Nanobody replacements against a DUF4878 domain-containing protein

The target is a DUF4878 domain-containing protein from unclassified Gemmatimonadota.

Target sequence: MKRRLAMMLLLLAGSAACSKNPGPGGPEPQSMNESLTQFLAAVKANDQKHMGELWGTERGPAANSMNRDALRQRLAVIQKYLDHTGYRVIEGPLLVPGRDELRTYRVELQRDKCNQVQPIDVVRTHSGGWLVYDVHLEAAGSPGRCPPTAQTTGTPP

Starting nanobody, numbered sequentially like the target: QVQLQESGGGLVQAGGSLRLSCAASGSIFRIFYMGWYRQAPGKEREQVAGITNAGITTYADSVKGRFTISRDNDTVYLQMNSLKPEDTAVYYCAATKRARLYLSEDDYYWGQGTQVTVSS

All structures and binding effects here are computed predictions, not measurements.

1. Y102H in CDR3 leaves predicted binding essentially unchanged. The tyrosine lies against target W55, G56, T57, A62 and M66 and hydrogen-bonds to the A62 backbone, while the smaller histidine finds no lasting partner. The contacts don't explain why that loss costs so little. The starting design remains the incumbent.

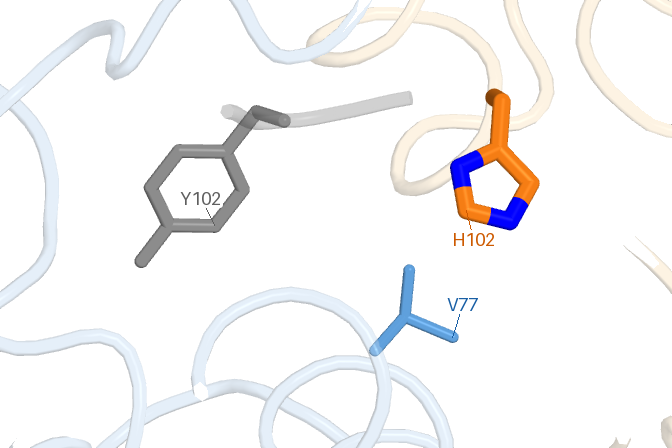
Y102H near target V77, with the old binder overlaid on the new pose, the old side chain gray, the new one orange and target residues blue. Here and below, any dashes link polar atoms that lie close in one sampled model; only those that persist from model to model count as bonds in the text.

2. With Y102F, predicted affinity rises. The pose shifts, and the ring keeps target W55 but trades its other partners for helix residues R74, V77 and I78, with a backbone hydrogen bond to R74. Binder L103 takes up contact with target W55 and G56 as binder L101 leaves W55. Without its hydroxyl, the ring plausibly suits this largely nonpolar patch better. This variant becomes the incumbent.

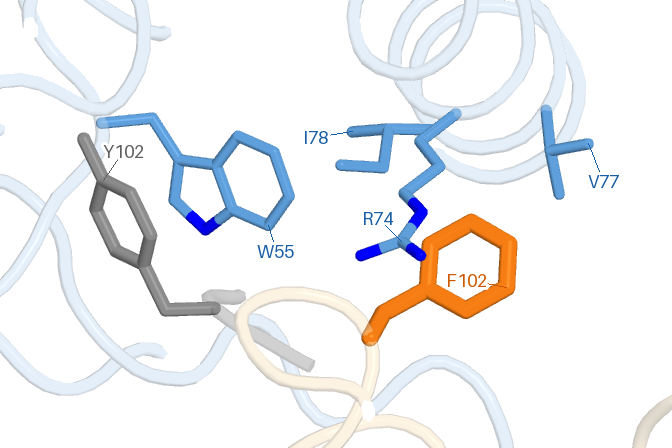
Y102F with target W55, R74, V77 and I78, the old binder overlaid on the new pose.

3. R100K in CDR3 is predicted to bind worse. The arginine rests against D134 on a target strand, which the lysine only grazes. Binder F102 also loses target R74 and V77 and moves toward G56 and T57. Since the charge is retained, the cost may come from the loop resettling. The incumbent keeps R100.

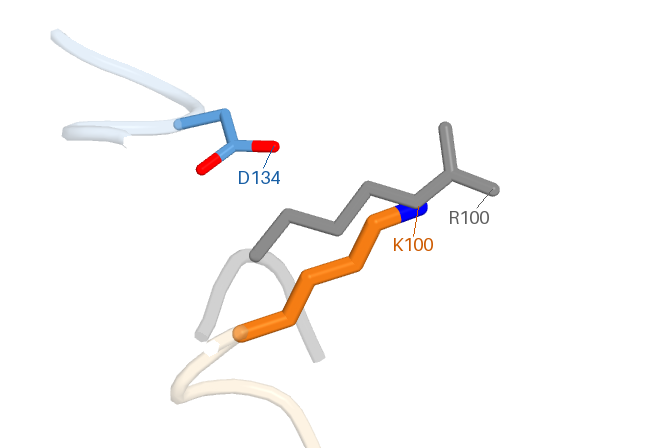
R100K beside target D134.

4. T58H in CDR2, with A99L and L103I in CDR3, scores far below the incumbent in predicted binding. H58 still touches target Q73 but lacks the threonine's hydrogen bond to it. L99 adds target R74 and V77 to the alanine's L137 contact, and I103 leaves W55 and G56 for R74. The pose shifts, breaking hydrogen bonds from framework Y37 to target R74 and from the framework Q47 backbone to target Q73. Those losses may outweigh the new packing, though no single replacement can be blamed. All three are dropped.

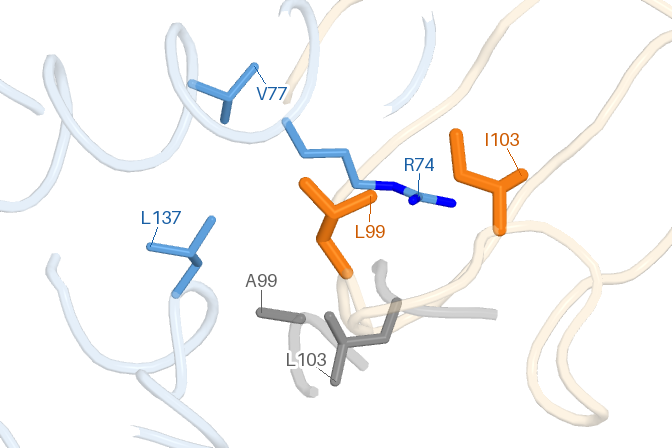
L103I and A99L with target R74, V77 and L137, the old binder overlaid on the new pose.

5. Predicted binding holds about level with A99Y. The tyrosine lies against target E138 instead of L137. Binder L101 regains target W55, while binder F102 loses V77 and L103 loses G56. A large ring evidently fits, but seems only to exchange contacts, and the incumbent stands.

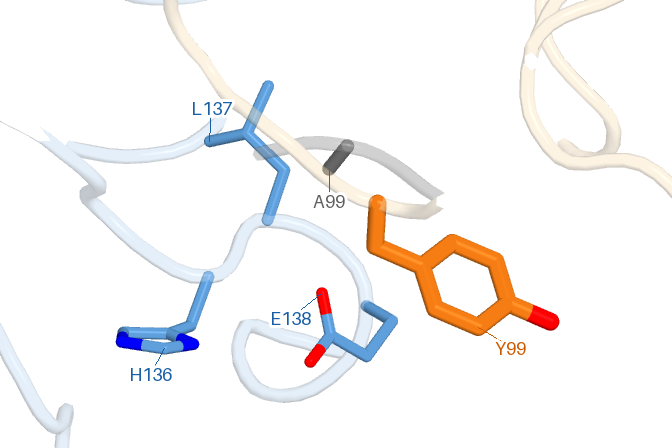
A99Y beside target H136, L137 and E138.

6. Predicted affinity falls with Y59N in CDR2 plus F102D and L103E. N59 gains a backbone hydrogen bond to target R72, which the tyrosine only brushes. However, D102 and E103 give up the packing around target W55 and hardly reach R74, and framework Y37 loses its bond to R74. Carboxylates are costly to bury and probably suit this patch poorly despite the nearby arginine, although the replacements are not tested separately. None is kept.

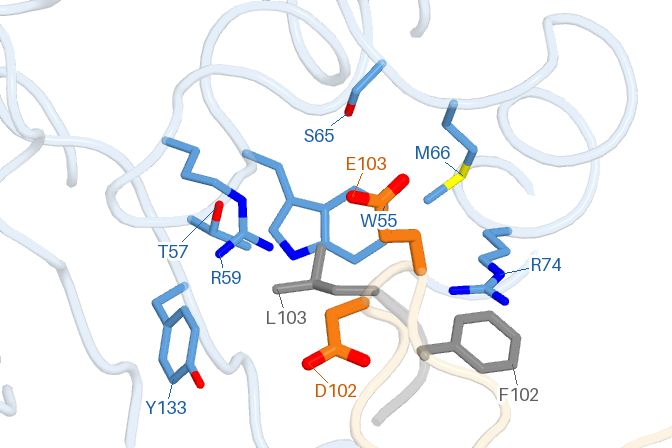
F102D and L103E with target residues including W55, M66, R74 and Y133.

7. Combining I56D and T58G in CDR2 with Y108N in CDR3 reduces predicted binding sharply. In the incumbent, I56 sits against target K80, Y81 and P143, T58 hydrogen-bonds to Q73, and Y108 just skims R74. The variant has no reliable pose, so its contacts cannot be read. Removing a hydrophobic contact and a hydrogen bond together is a plausible cause. The incumbent stays.

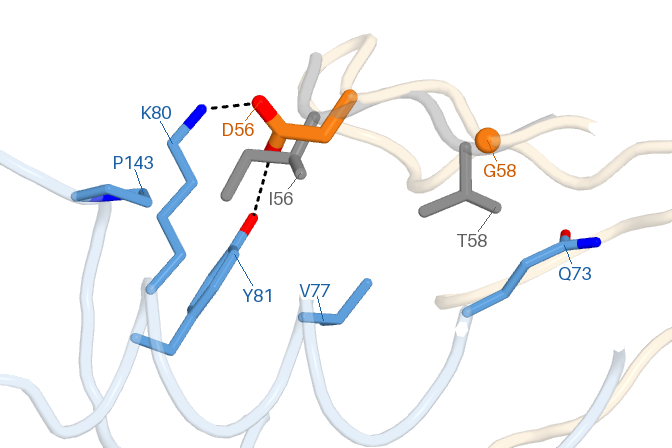
I56D and T58G with target Q73, V77, K80, Y81 and P143.

8. T58R on its own is predicted to bind far worse. The threonine packs and hydrogen-bonds against target Q73, whereas the arginine variant cannot be placed with confidence. A long cation may fit badly against a helix already carrying R72 and R74. Histidine and glycine here also appear in much weaker predictions, consistent with a need for a compact hydrogen-bonding side chain. T58 is retained.

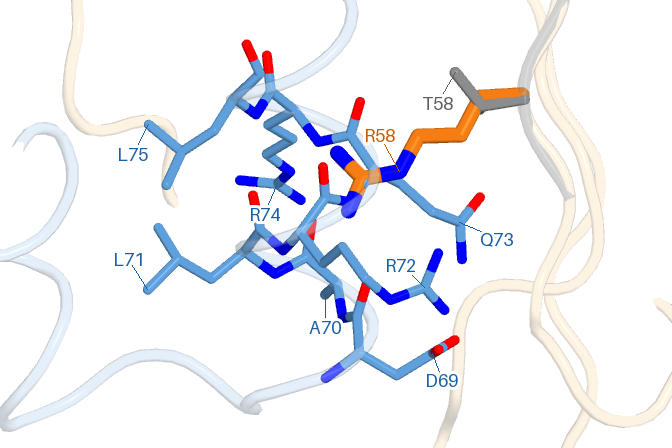
T58R laid onto the earlier design's pose, beside target residues D69 through L75.

9. Predicted binding is improved by F29S in CDR1 together with I56V and A99G. Neither residue at 29 makes steady contact. V56 keeps target K80 and Y81 but lets go of P143, and G99 exchanges packing on L137 for a backbone hydrogen bond to E138. Binder F32 also reaches E138, and the binder A54 backbone bonds to Y81, although binder F102 loses its packing against R74 and V77. Smaller side chains may let the loops settle closer, but the credit belongs to the set, which becomes the incumbent.

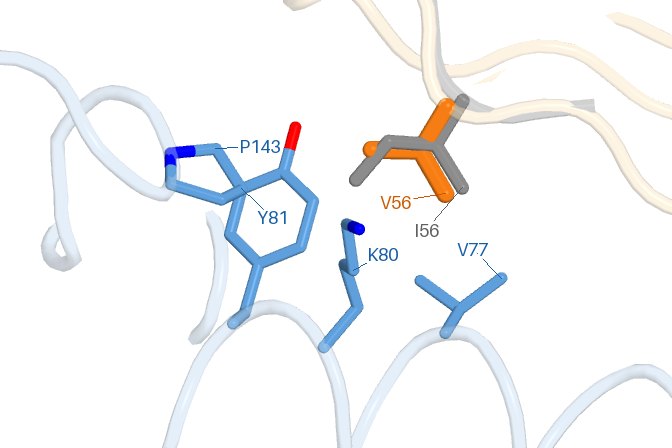
I56V with target V77, K80, Y81 and P143.

10. N53K in CDR2, with L101E and E105I in CDR3, lowers predicted affinity. K53 loses the asparagine's hydrogen bond to target Y81, and the binder A54 bond to Y81 goes too. L101, which by now rests on target R74 and V77, becomes a glutamate with no stable contact. Position 105 only brushes R74 either way. Lost nonpolar packing and a looser hold on Y81 could each contribute. The set is discarded.

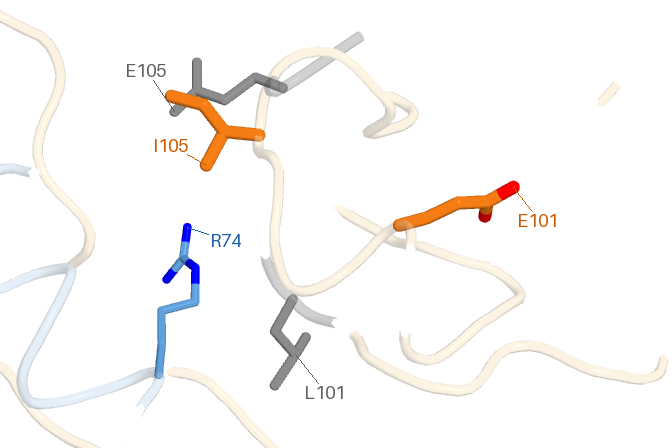
L101E and E105I near target R74, the old binder overlaid on the new pose.

11. The variant with G99D, F102E and Y108G scores below the incumbent in predicted binding. D99 loses the backbone bond to target E138 and sits loosely by acidic D134 and E138, where repulsion is possible. E102 gives up the ring's packing on target W55, G56, T57 and A62 and the backbone bond to R74. G108 loses only a marginal touch on R74. As in variant 6, an acid at 102 accompanies lost packing, though again alongside other changes. The incumbent is unchanged.

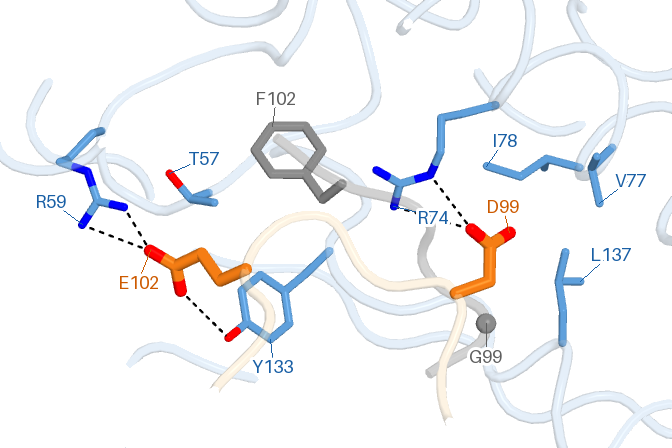
F102E and G99D with target residues including T57, R74, Y133 and L137, the old binder overlaid on the new pose.

12. R100G makes little difference to predicted affinity. Packing against target D134 gives way to hydrogen bonds from the glycine backbone to target W55 and the V135 backbone. Binder R98 gains a salt bridge to target E138, while binder A54 loses its bond to Y81. These exchanges appear to cancel, and R100G is not adopted.

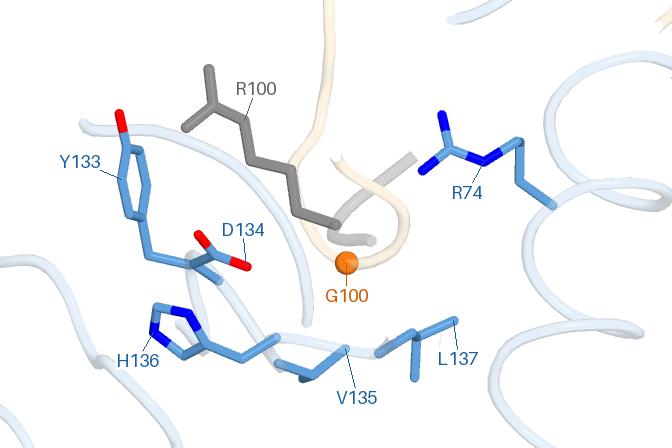
R100G with target R74 and Y133 through L137.

13. Predicted affinity falls steeply with T52R in CDR2. The threonine nestles against target V77 and Y81 and hydrogen-bonds to Y81, while the arginine variant yields no trustworthy pose. There is probably too little room for a long, charged side chain against this helix face. T52 stays.

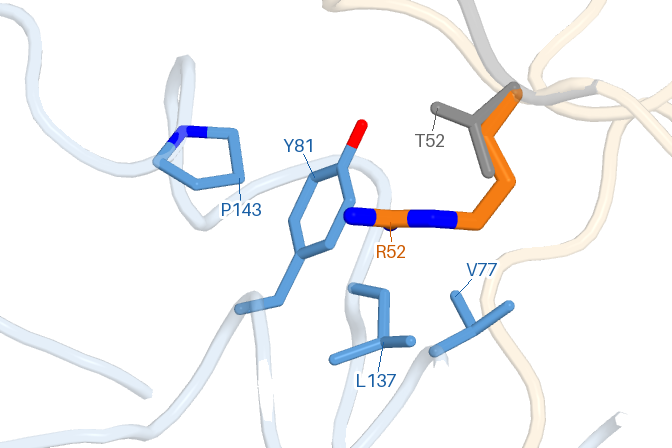
T52R laid onto the earlier design's pose, with target V77, Y81, L137 and P143.

14. R100T is predicted to bind about as well as the incumbent. Threonine rests against target D134 just as arginine does, with some reshuffling of contacts at target G56, T57 and Y81. Together with the glycine result, this suggests position 100 needs no positive charge here, so the cost of lysine in the earlier background remains poorly explained. The incumbent stands.

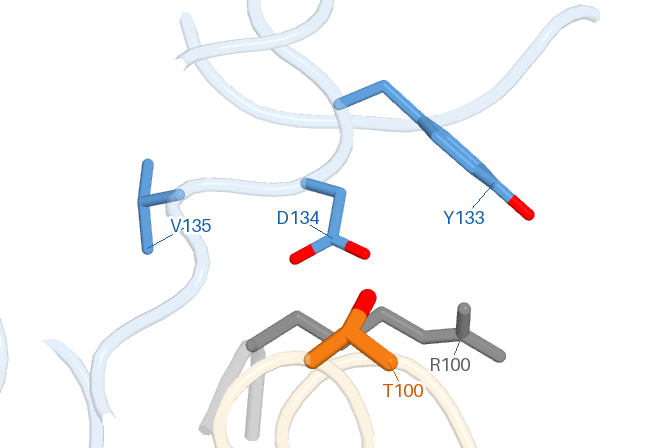
R100T beside target Y133, D134 and V135.

15. With N53S and T57A in CDR2 and L103F in CDR3, predicted affinity rises. S53 gives up the hydrogen bond to target Y81, and binder position 57 has no steady contact before or after. Where L103 touches only target M66, F103 spreads across target W55, G56, T57 and M66. The backbone bonds from binder A54 and G99 disappear, so the broader aromatic packing is the likeliest source of the gain, although it is not isolated. All three are carried forward.

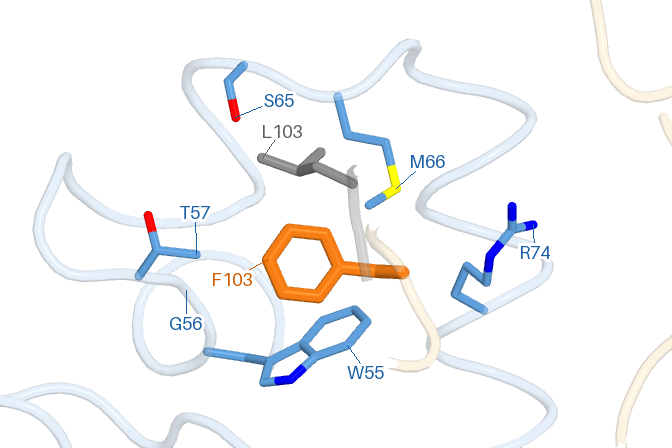
L103F with target W55, G56, T57, S65, M66 and R74.

Variant 15 is the best design overall, with a confidently modelled interface and far better predicted binding than the start. It carries F29S, N53S, I56V, T57A, A99G, Y102F and L103F.

Final sequence: QVQLQESGGGLVQAGGSLRLSCAASGSISRIFYMGWYRQAPGKEREQVAGITSAGVATYADSVKGRFTISRDNDTVYLQMNSLKPEDTAVYYCAATKRGRLFFSEDDYYWGQGTQVTVSS

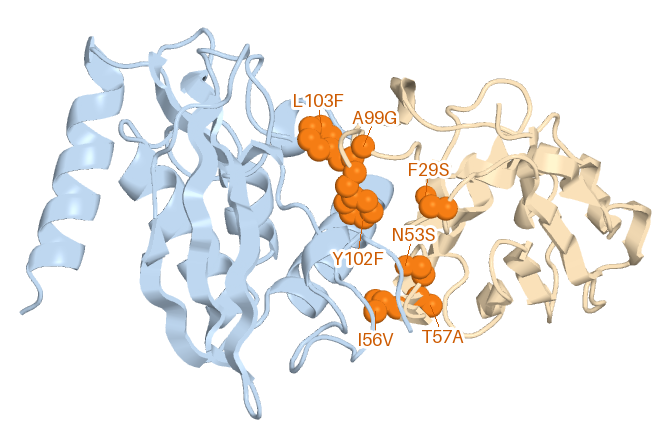
The final complex, with the target pale blue, the binder pale orange and side chains that differ from the start as orange spheres.

The predictions favor a binder that grips the target helix from R72 to Y81 and covers the neighboring W55 patch. On the helix, they favor compact threonines at binder 52 and 58, bonding to target Y81 and Q73, and a small hydrophobic residue at 56 against K80 and Y81. In the final model, binder Y37, Q47, E105 and Y108 provide polar partners for target R74, binder D61 pairs with R72, and binder F32 covers Y81, L137 and E138.

In CDR3, they favor nonpolar side chains at 101 to 103: leucine against target Y133 and D134, phenylalanine against W55, V77 and I78, and another phenylalanine against W55 and M66. Positions 99 and 100 are more tolerant, and the hydrogen bond from binder 53 appears dispensable. The clearest thing to avoid is arginine at 52 or 58, followed by lysine at 100. Acids at 56, 99 and 101 to 103 also look unfavorable, though that evidence comes only from combined replacements.